The target was guanylate kinase from Bacilli.

Target sequence: MKDNKVFVITGATGVGKTTIARYLQENYRMPRVITHTTRRPREREVNGIAYYFETDDSFENNHYLERVTYAGAKYGSSYEGLDRAWQKSQYITIVLDTAGAITYAQELGSRAIIIFVTVTSPSVLVDRVQVRGDDPHAVKQRVASPEFLRDMKLPQNLKGRAYELVNDDWSKTKTRLDLLVTDIMHGRRLPKKQLE

Starting binder: KEFEFKSPSYDRNENGELGKKKDGTEEQRKEDLKDAVDSLRAVEAIINAKSKEEWDRKLNEAFEKQNVSPENQKFFNDQQKGYRDYLFQ

Folding the sequences together gives this model.
Amino acid sequence: MKDNKVFVITGATGVGKTTIARYLQENYRMPRVITHTTRRPREREVNGIAYYFETDDSFENNHYLERVTYAGAKYGSSYEGLDRAWQKSQYITIVLDTAGAITYAQELGSRAIIIFVTVTSPSVLVDRVQVRGDDPHAVKQRVASPEFLRDMKLPQNLKGRAYELVNDDWSKTKTRLDLLVTDIMHGRRLPKKQLE
Amino acid sequence: KEFEFKSPSYDRNENGELGKKKDGTEEQRKEDLKDAVDSLRAVEAIINAKSKEEWDRKLNEAFEKQNVSPENQKFFNDQQKGYRDYLFQ
């Protein structure tokens, strides 16, 4: 597919990245890119669905766009994983932190559609934490991290490159997301920066 | 550094929300909720700072509340340097 695109959904914890990604997968039939890990599968996780579960040796057989080590395990997304997803659809999805999104923008150029998801204020997330009954300890750990503070605003390296999507209210966010996606799919929008 | 990793302690539901409450006393859960809200309000104050001086002051207040060691404070500040410079350019 000469006009293959990957929608990269990025932003801070809790802003709704997974909701947006699932919406694209279900309503636009954009397959999720299956990424790789060396951690062991949890109960009922199936290889090739949640992750490609790798050994330390087999992990190194892939060509990664980005990779990290977290909690003693390796994680990464690969050109092989992108190609497998693109065999299923011209348009595919992946959720990444902002460092990964920057790498995708650099490596894939106009094939990477970067959507930076945010909220107008962290106070929006206070309401969500209080209403949803999320595990307060988990929330406390995440919102105290430097990665959370970093990802609350669009990174300099993505300024002018990413589409910023404010998710204070999902129904309004959904409408704006639909407009963006359909414009991209019909060739009416390109990445904001000219193809670099 | 993908933040969507499924961890045993922090599973998400289908809507991207954090998972079910973990075991713990009702008092501990209330305290953790208060701490989470306080942290979010500190982040709000930090990102709305109008100067590097105000940013540093607000961040140091948060470090004091959380009893963050000087070594971890340096790590945090080193990770945030580019973001802070971006905000006040």
């Amino acid at each position: 597919m000469k006009d293959n695109k990957v929608f990269v959904i990025t932003g801070a914890t809790g802003v709704g990245k997974t909701t947006i990604a699932r919406y694209l997968q279900e309503n636009y039939r954009m397959p999720r890119v299956i990424t790789h890990t060396t951690r062991r599968p949890r109960e009922r996780e199936v290889n090739g669905i949640a992750y490609y579960f790798e050994t330390d040796d087999s992990f190194e057989n892939n060509h990664y766009l980005e990779r990290v080590t977290y909690a003693g395990a390796k994680y990464g997304s690969s050109y092989e994983g992108l190609d497998r997803a693109w065999q299923k659809s011209q348009y595919i999805t992946i959720v990444l932190d902002t460092a990964g999104a920057i790498t995708y923008a650099q490596e894939l150029g106009s094939r990477a559609i970067i959507i930076f998801v945010t909220v107008t204020s962290p106070s929006v997330l206070v309401d969500r934490v209080q209403v949803r009954g999320d595990d307060p300890h988990a929330v406390k750990q995440r919102v105290a991290s430097p990665e959370f503070l970093r990802d609350m605003k669009l990174p300099q390296n993505l300024k002018g490159r990413a589409y910023e999507l404010v998710n204070d209210d999902w129904s309004k966010t959904k409408t704006r997301l639909d407009l963006l996606v359909t414009d991209i799919m019909h060739g009416r929008r390109l990445p904001k920066k000219q193809l670099e | 550094k993908e933040f969507e990793f499924k961890s045993p302690s922090y599973d998400r539901n289908e809507n991207g929300e954090l998972g079910k409450k973990k075991d713990g006393t009702e008092e501990q859960r209330k305290e953790d909720l208060k701490d989470a809200v306080d942290s979010l309000r500190a982040v709000e104050a930090i990102i709305n700072a109008k100067s590097k001086e105000e940013w540093d002051r607000k961040l140091n207040e948060a470090f004091e509340k959380q009893n963050v060691s000087p070594e971890n404070q340096k790590f945090f500040n080193d990770q945030q340097k580019g973001y802070r410079d971006y905000l006040f350019q």

All structures and outcomes here were predicted by a model rather than measured, so real binding may differ.

The first step, Phe3→Val, was predicted to be tolerated, and the starting design remained the running best. Neither side chain made lasting contact with the target from this loop near the binder's N terminus. The binder shifted and its Asp11 formed a salt bridge with target Arg39, but this brought no net benefit.

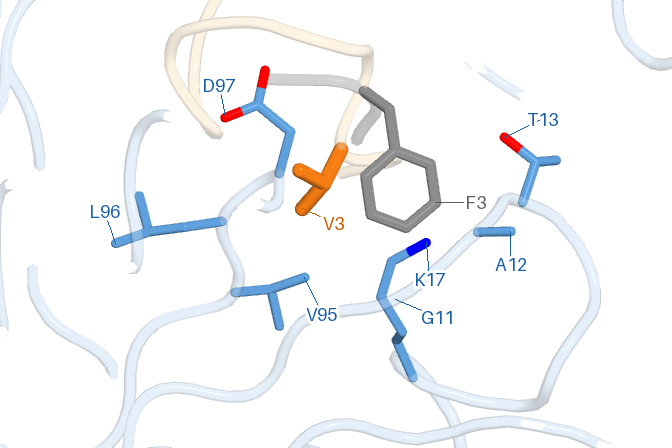
Phe3→Val, with the old side chain in gray, the new one in orange, and target residues including Thr13, Lys17 and Val95 in blue. The close-ups each come from a single predicted structure, whose polar contacts are dashed; the discussion ignores those that don't recur across predictions.

Leu33→Lys, in the binder's first helix, was computed to be unfavorable and was dropped. Leucine had rested against target Val129, whereas with lysine the model could not place the binder reliably. A charged side chain was probably a poor partner for that nonpolar surface.

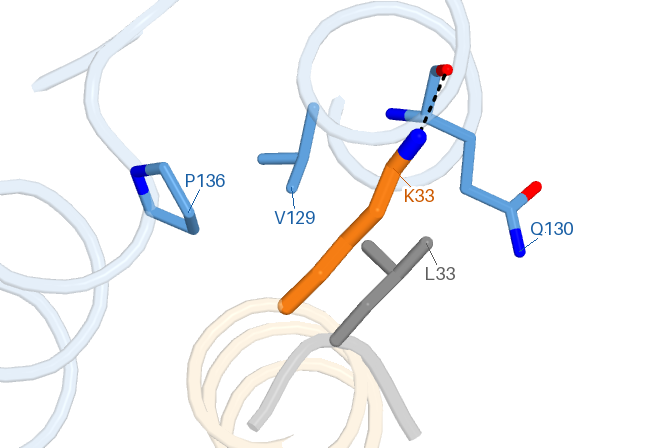
Leu33→Lys, shown with target Val129, Gln130 and Pro136.

Lys1→Asn came out as neutral in the prediction and was not kept. The terminal lysine had no regular partner, and asparagine only grazed target Val95. As the binder moved, its Phe75 met target Pro146, while its Phe5 and Ala36 left target Tyr70 and Val139, respectively. The gains and losses may have canceled out.

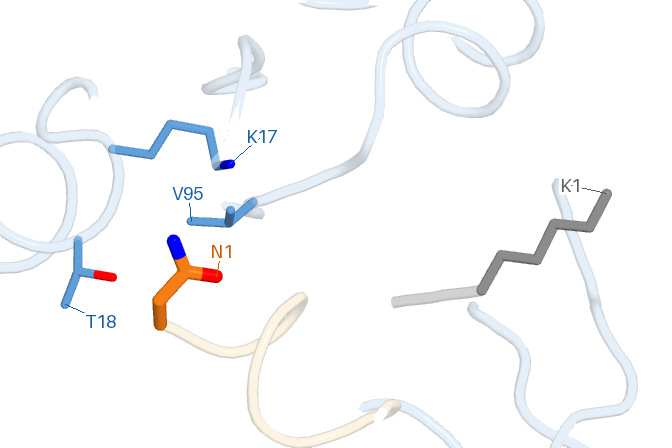
Lys1→Asn with target Lys17, Thr18 and Val95, the old binder overlaid on the new pose.

The next substitution, Phe5→Arg, was predicted to be tolerated, leaving the running best unchanged. The phenylalanine ring had lain against target Tyr70, and arginine found no stable contact in its place. Binder Leu18 also parted from target Arg142 as the pose changed, which suggested that neither loop contact was essential.

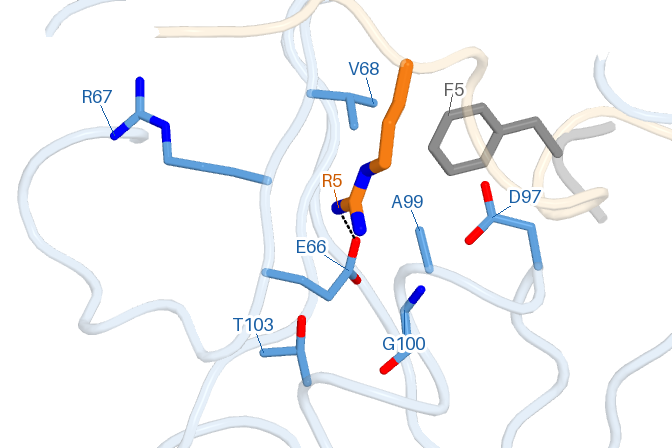
Phe5→Arg with target residues including Glu66, Val68 and Asp97, the old binder overlaid on the new pose.

Ile46→Val was predicted to be damaging and was discarded. From the first helix, isoleucine had touched target Leu149, but the valine variant had no dependable placement on the target. Valine is only one carbon smaller, so the hydrophobic fit here may have depended on that extra reach.

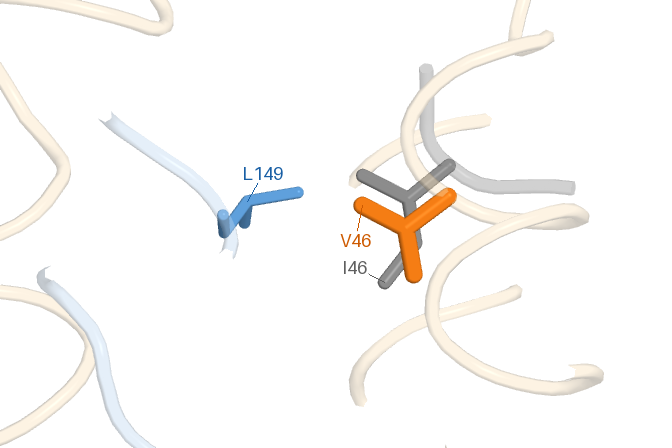
Ile46→Val, shown with target Leu149.

In the same helix, Glu44→Val was computed to be unfavorable, so glutamate stayed. It had donated no charge partner of note but had hydrogen-bonded to target Ser121 and leaned on Pro122, and without it the arrangement of the complex became uncertain. A valine side chain cannot make that hydrogen bond and is also less suited to a helix. Either could have contributed.

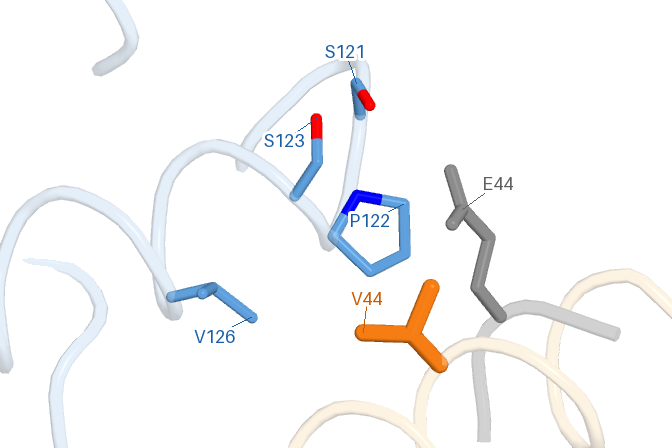
Glu44→Val, shown with target Ser121, Pro122, Ser123 and Val126.

Tyr10→Arg made little predicted difference and was set aside. Neither residue engaged the target consistently from this loop position. In the shifted pose, binder Arg12 moved away from the like charge of target Arg142, while binder Leu18 lost touch with target Asp134, possibly trading a small relief for a small loss.

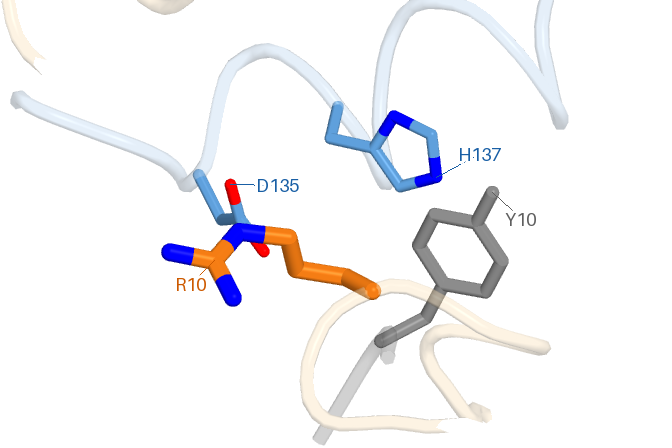
Tyr10→Arg with target Asp135 and His137, the old binder overlaid on the new pose.

In the binder's third helix, Phe76→Leu was predicted to be damaging and was not carried forward. The ring had covered target Ser145, Pro146 and Leu149, and with leucine the model found no convincing way to seat the binder. Hydrophobic character alone was apparently insufficient, perhaps because this patch suited a broad, flat side chain.

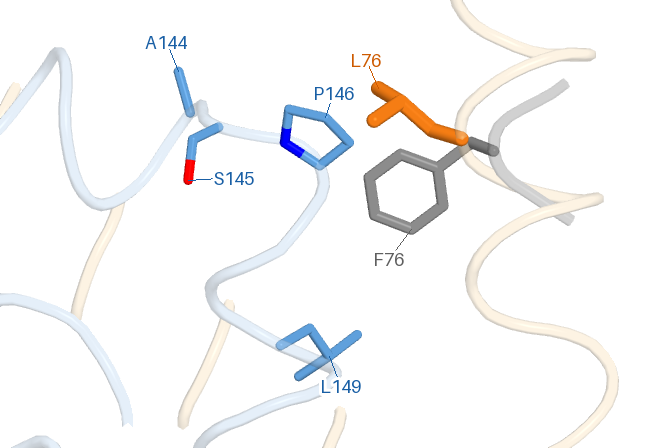
Phe76→Leu, shown with target Ala144, Ser145, Pro146 and Leu149.

Asp35→Glu was computed to be neutral, and the starting design was still the running best. Both acids reached from the first helix to lie alongside target Lys140 and form a salt bridge with it. The flexible lysine seemed to accommodate either length, although the binder shifted and shed some loop contacts, including that of its Phe5 with target Tyr70.

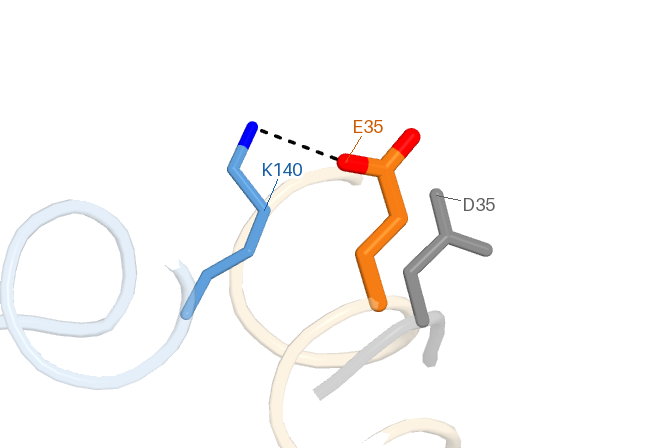
Asp35→Glu, shown with target Lys140.

Lys21→Gly was predicted to be advantageous and gave a new running best. The loop lysine had only brushed target Gly133 and Asp135, and glycine kept just a faint contact with Asp135. The binder repositioned, separating its Arg12 from target Arg142 and giving up the contacts of its Phe5 with target Tyr70 and its Leu18 with target Asp134. Similar losses had accompanied neutral steps, so the contacts did not explain the gain. Glycine's backbone freedom may have let the loop settle more comfortably.

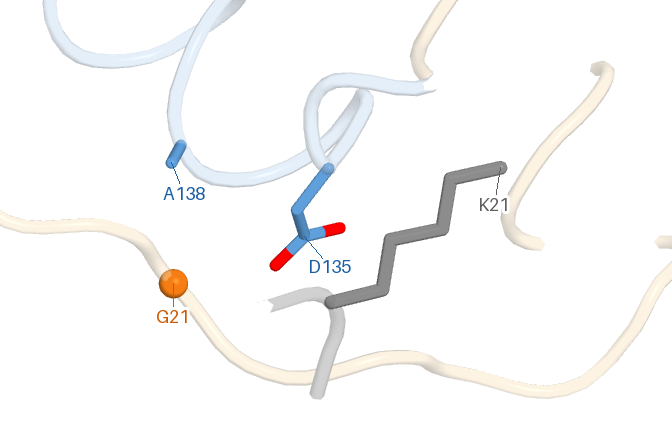
Lys21→Gly with target Asp135 and Ala138, the old binder overlaid on the new pose.

Added on top of Gly21, Asp23→Thr was computed to be favorable and joined the running best. The loop aspartate had sat close to target Asp135, putting two negative charges together. Threonine instead hydrogen-bonded to Asp135 and nestled against target His137, so the likely benefit was a repulsion turned into an attraction. The pose also changed: binder Tyr10 reached target Arg142 and binder Asn13 met target Ala50 and Tyr51, while binder Leu33 and Tyr86 left target Val129 and Gln156.

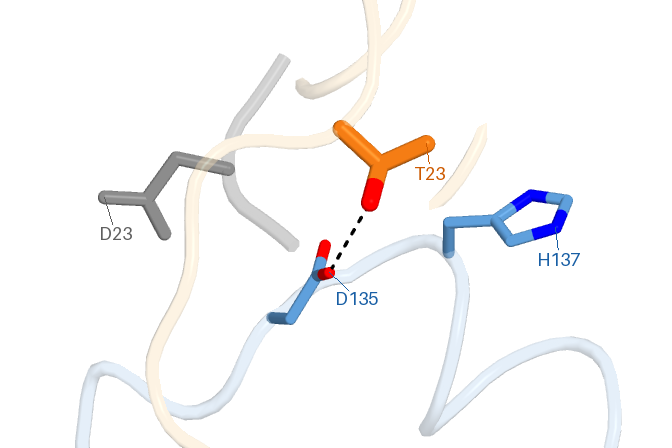
Asp23→Thr, shown with target Asp135 and His137.

With Gly21 and Thr23 in place, Tyr10→Thr was predicted to be tolerated but was not adopted. Tyrosine by then lay against target Tyr70 and Arg142, whereas the smaller threonine only skimmed Arg142. Binder Asn13 lost its new contacts, and binder Tyr86 regained target Gln156. Together with the earlier arginine variant, this suggested that these designs did not depend on a ring at position 10.

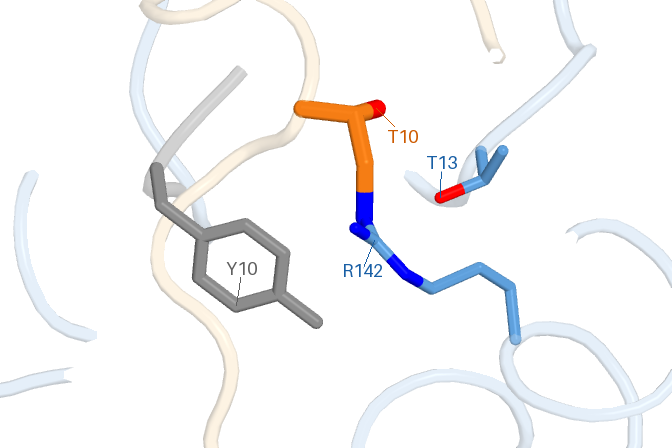
Tyr10→Thr with target Thr13 and Arg142, the old binder overlaid on the new pose.

The computed effect of Arg12→Leu was negligible, and the running best kept its arginine. That residue had formed a salt bridge with target Glu66 and rested on Tyr75, while leucine made only a glancing contact with target Arg142. The loop rearranged, bringing binder Tyr10 to target Glu66 and Val68, and binder Asp11 to target Tyr70. These neighbors may have made up for what was lost.

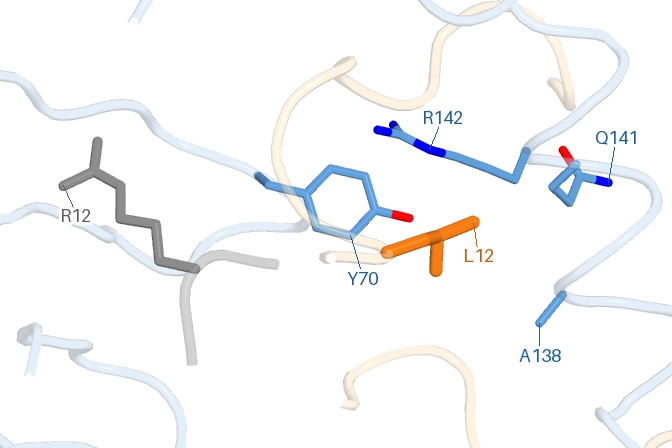
Arg12→Leu with target Tyr70, Ala138, Gln141 and Arg142, the old binder overlaid on the new pose.

Glu17→Asp was predicted to be tolerated and did not displace the running best. Glutamate had touched target Thr18, and the shorter acid was left with only a marginal contact to target Arg142. Other contacts were exchanged as well: the backbone of binder Ser7 hydrogen-bonded to target Tyr70, while binder Arg12 left target Tyr75. The long loop again seemed to have several comparable arrangements.

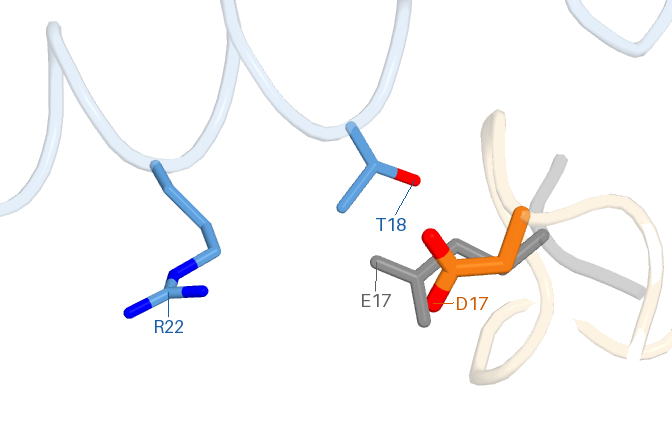
Glu17→Asp, shown with target Thr18 and Arg22.

Arg41→Tyr, in the first helix, was computed to be strongly favorable and was kept. Arginine had made no sustained contact, whereas tyrosine settled against target Ser123 and Val126. Its ring plausibly extended the nonpolar patch that binder Val37 and Leu40 formed around Val126. The accompanying shift may have helped too, bringing binder Phe3 onto target Pro146 and binder Phe5 onto target Glu147 and Arg150, although some contacts were lost, such as that of binder Ser39 with target Val143.

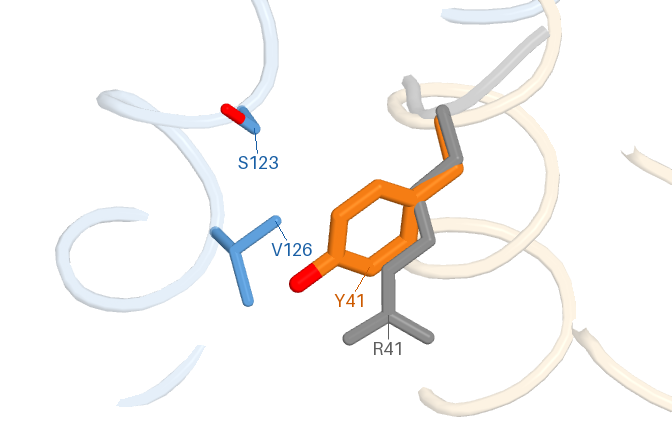
Arg41→Tyr, shown with target Ser123 and Val126.

The best design overall carried Lys21→Gly + Asp23→Thr + Arg41→Tyr. It was predicted to be far better than the start, and its interface was modeled with confidence.

Final binder: KEFEFKSPSYDRNENGELGKGKTGTEEQRKEDLKDAVDSLYAVEAIINAKSKEEWDRKLNEAFEKQNVSPENQKFFNDQQKGYRDYLFQ

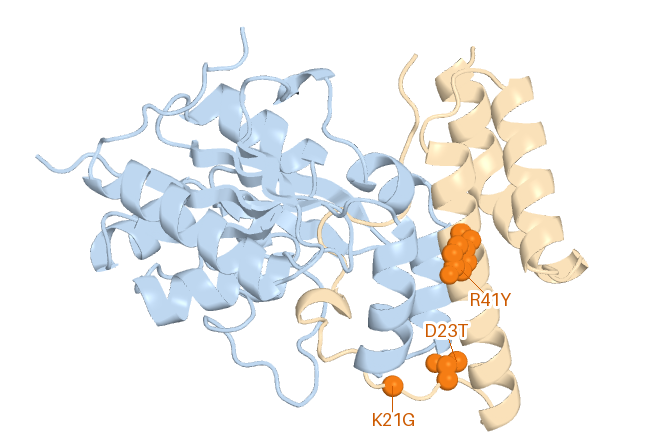
The whole final complex, with the target in pale blue, the binder in pale orange, and the side chains that differ from the start as orange spheres.

The predictions favored a binder whose first helix laid a hydrophobic face across target Val126, Val129, Val139, Val143 and Phe148. Binder Leu33, Ala36, Val37, Leu40 and Val43 formed that face, and tyrosine at position 41 gave the largest improvement. Polar partners lined its edges: binder Asp32 and an acid of either length at position 35 for target Lys140, and binder Glu44 for target Ser121 and Ser123. Near target Asp135, the model preferred glycine at binder position 21 and an uncharged hydrogen-bonding threonine at 23. It also preferred the larger Ile46 and aromatic Phe76, both of which met target Leu149 in the starting design, though not in the final pose.

What the predictions disfavored was a lysine at binder position 33, an acid facing target Asp135, the loss of the hydrogen-bonding glutamate at 44, and smaller side chains at 46 or 76. Binder loop positions 1, 3, 5, 10, 12 and 17 accepted the substitutions tried without gain or loss, but several made new contacts in the final complex, where that tolerance was not tested.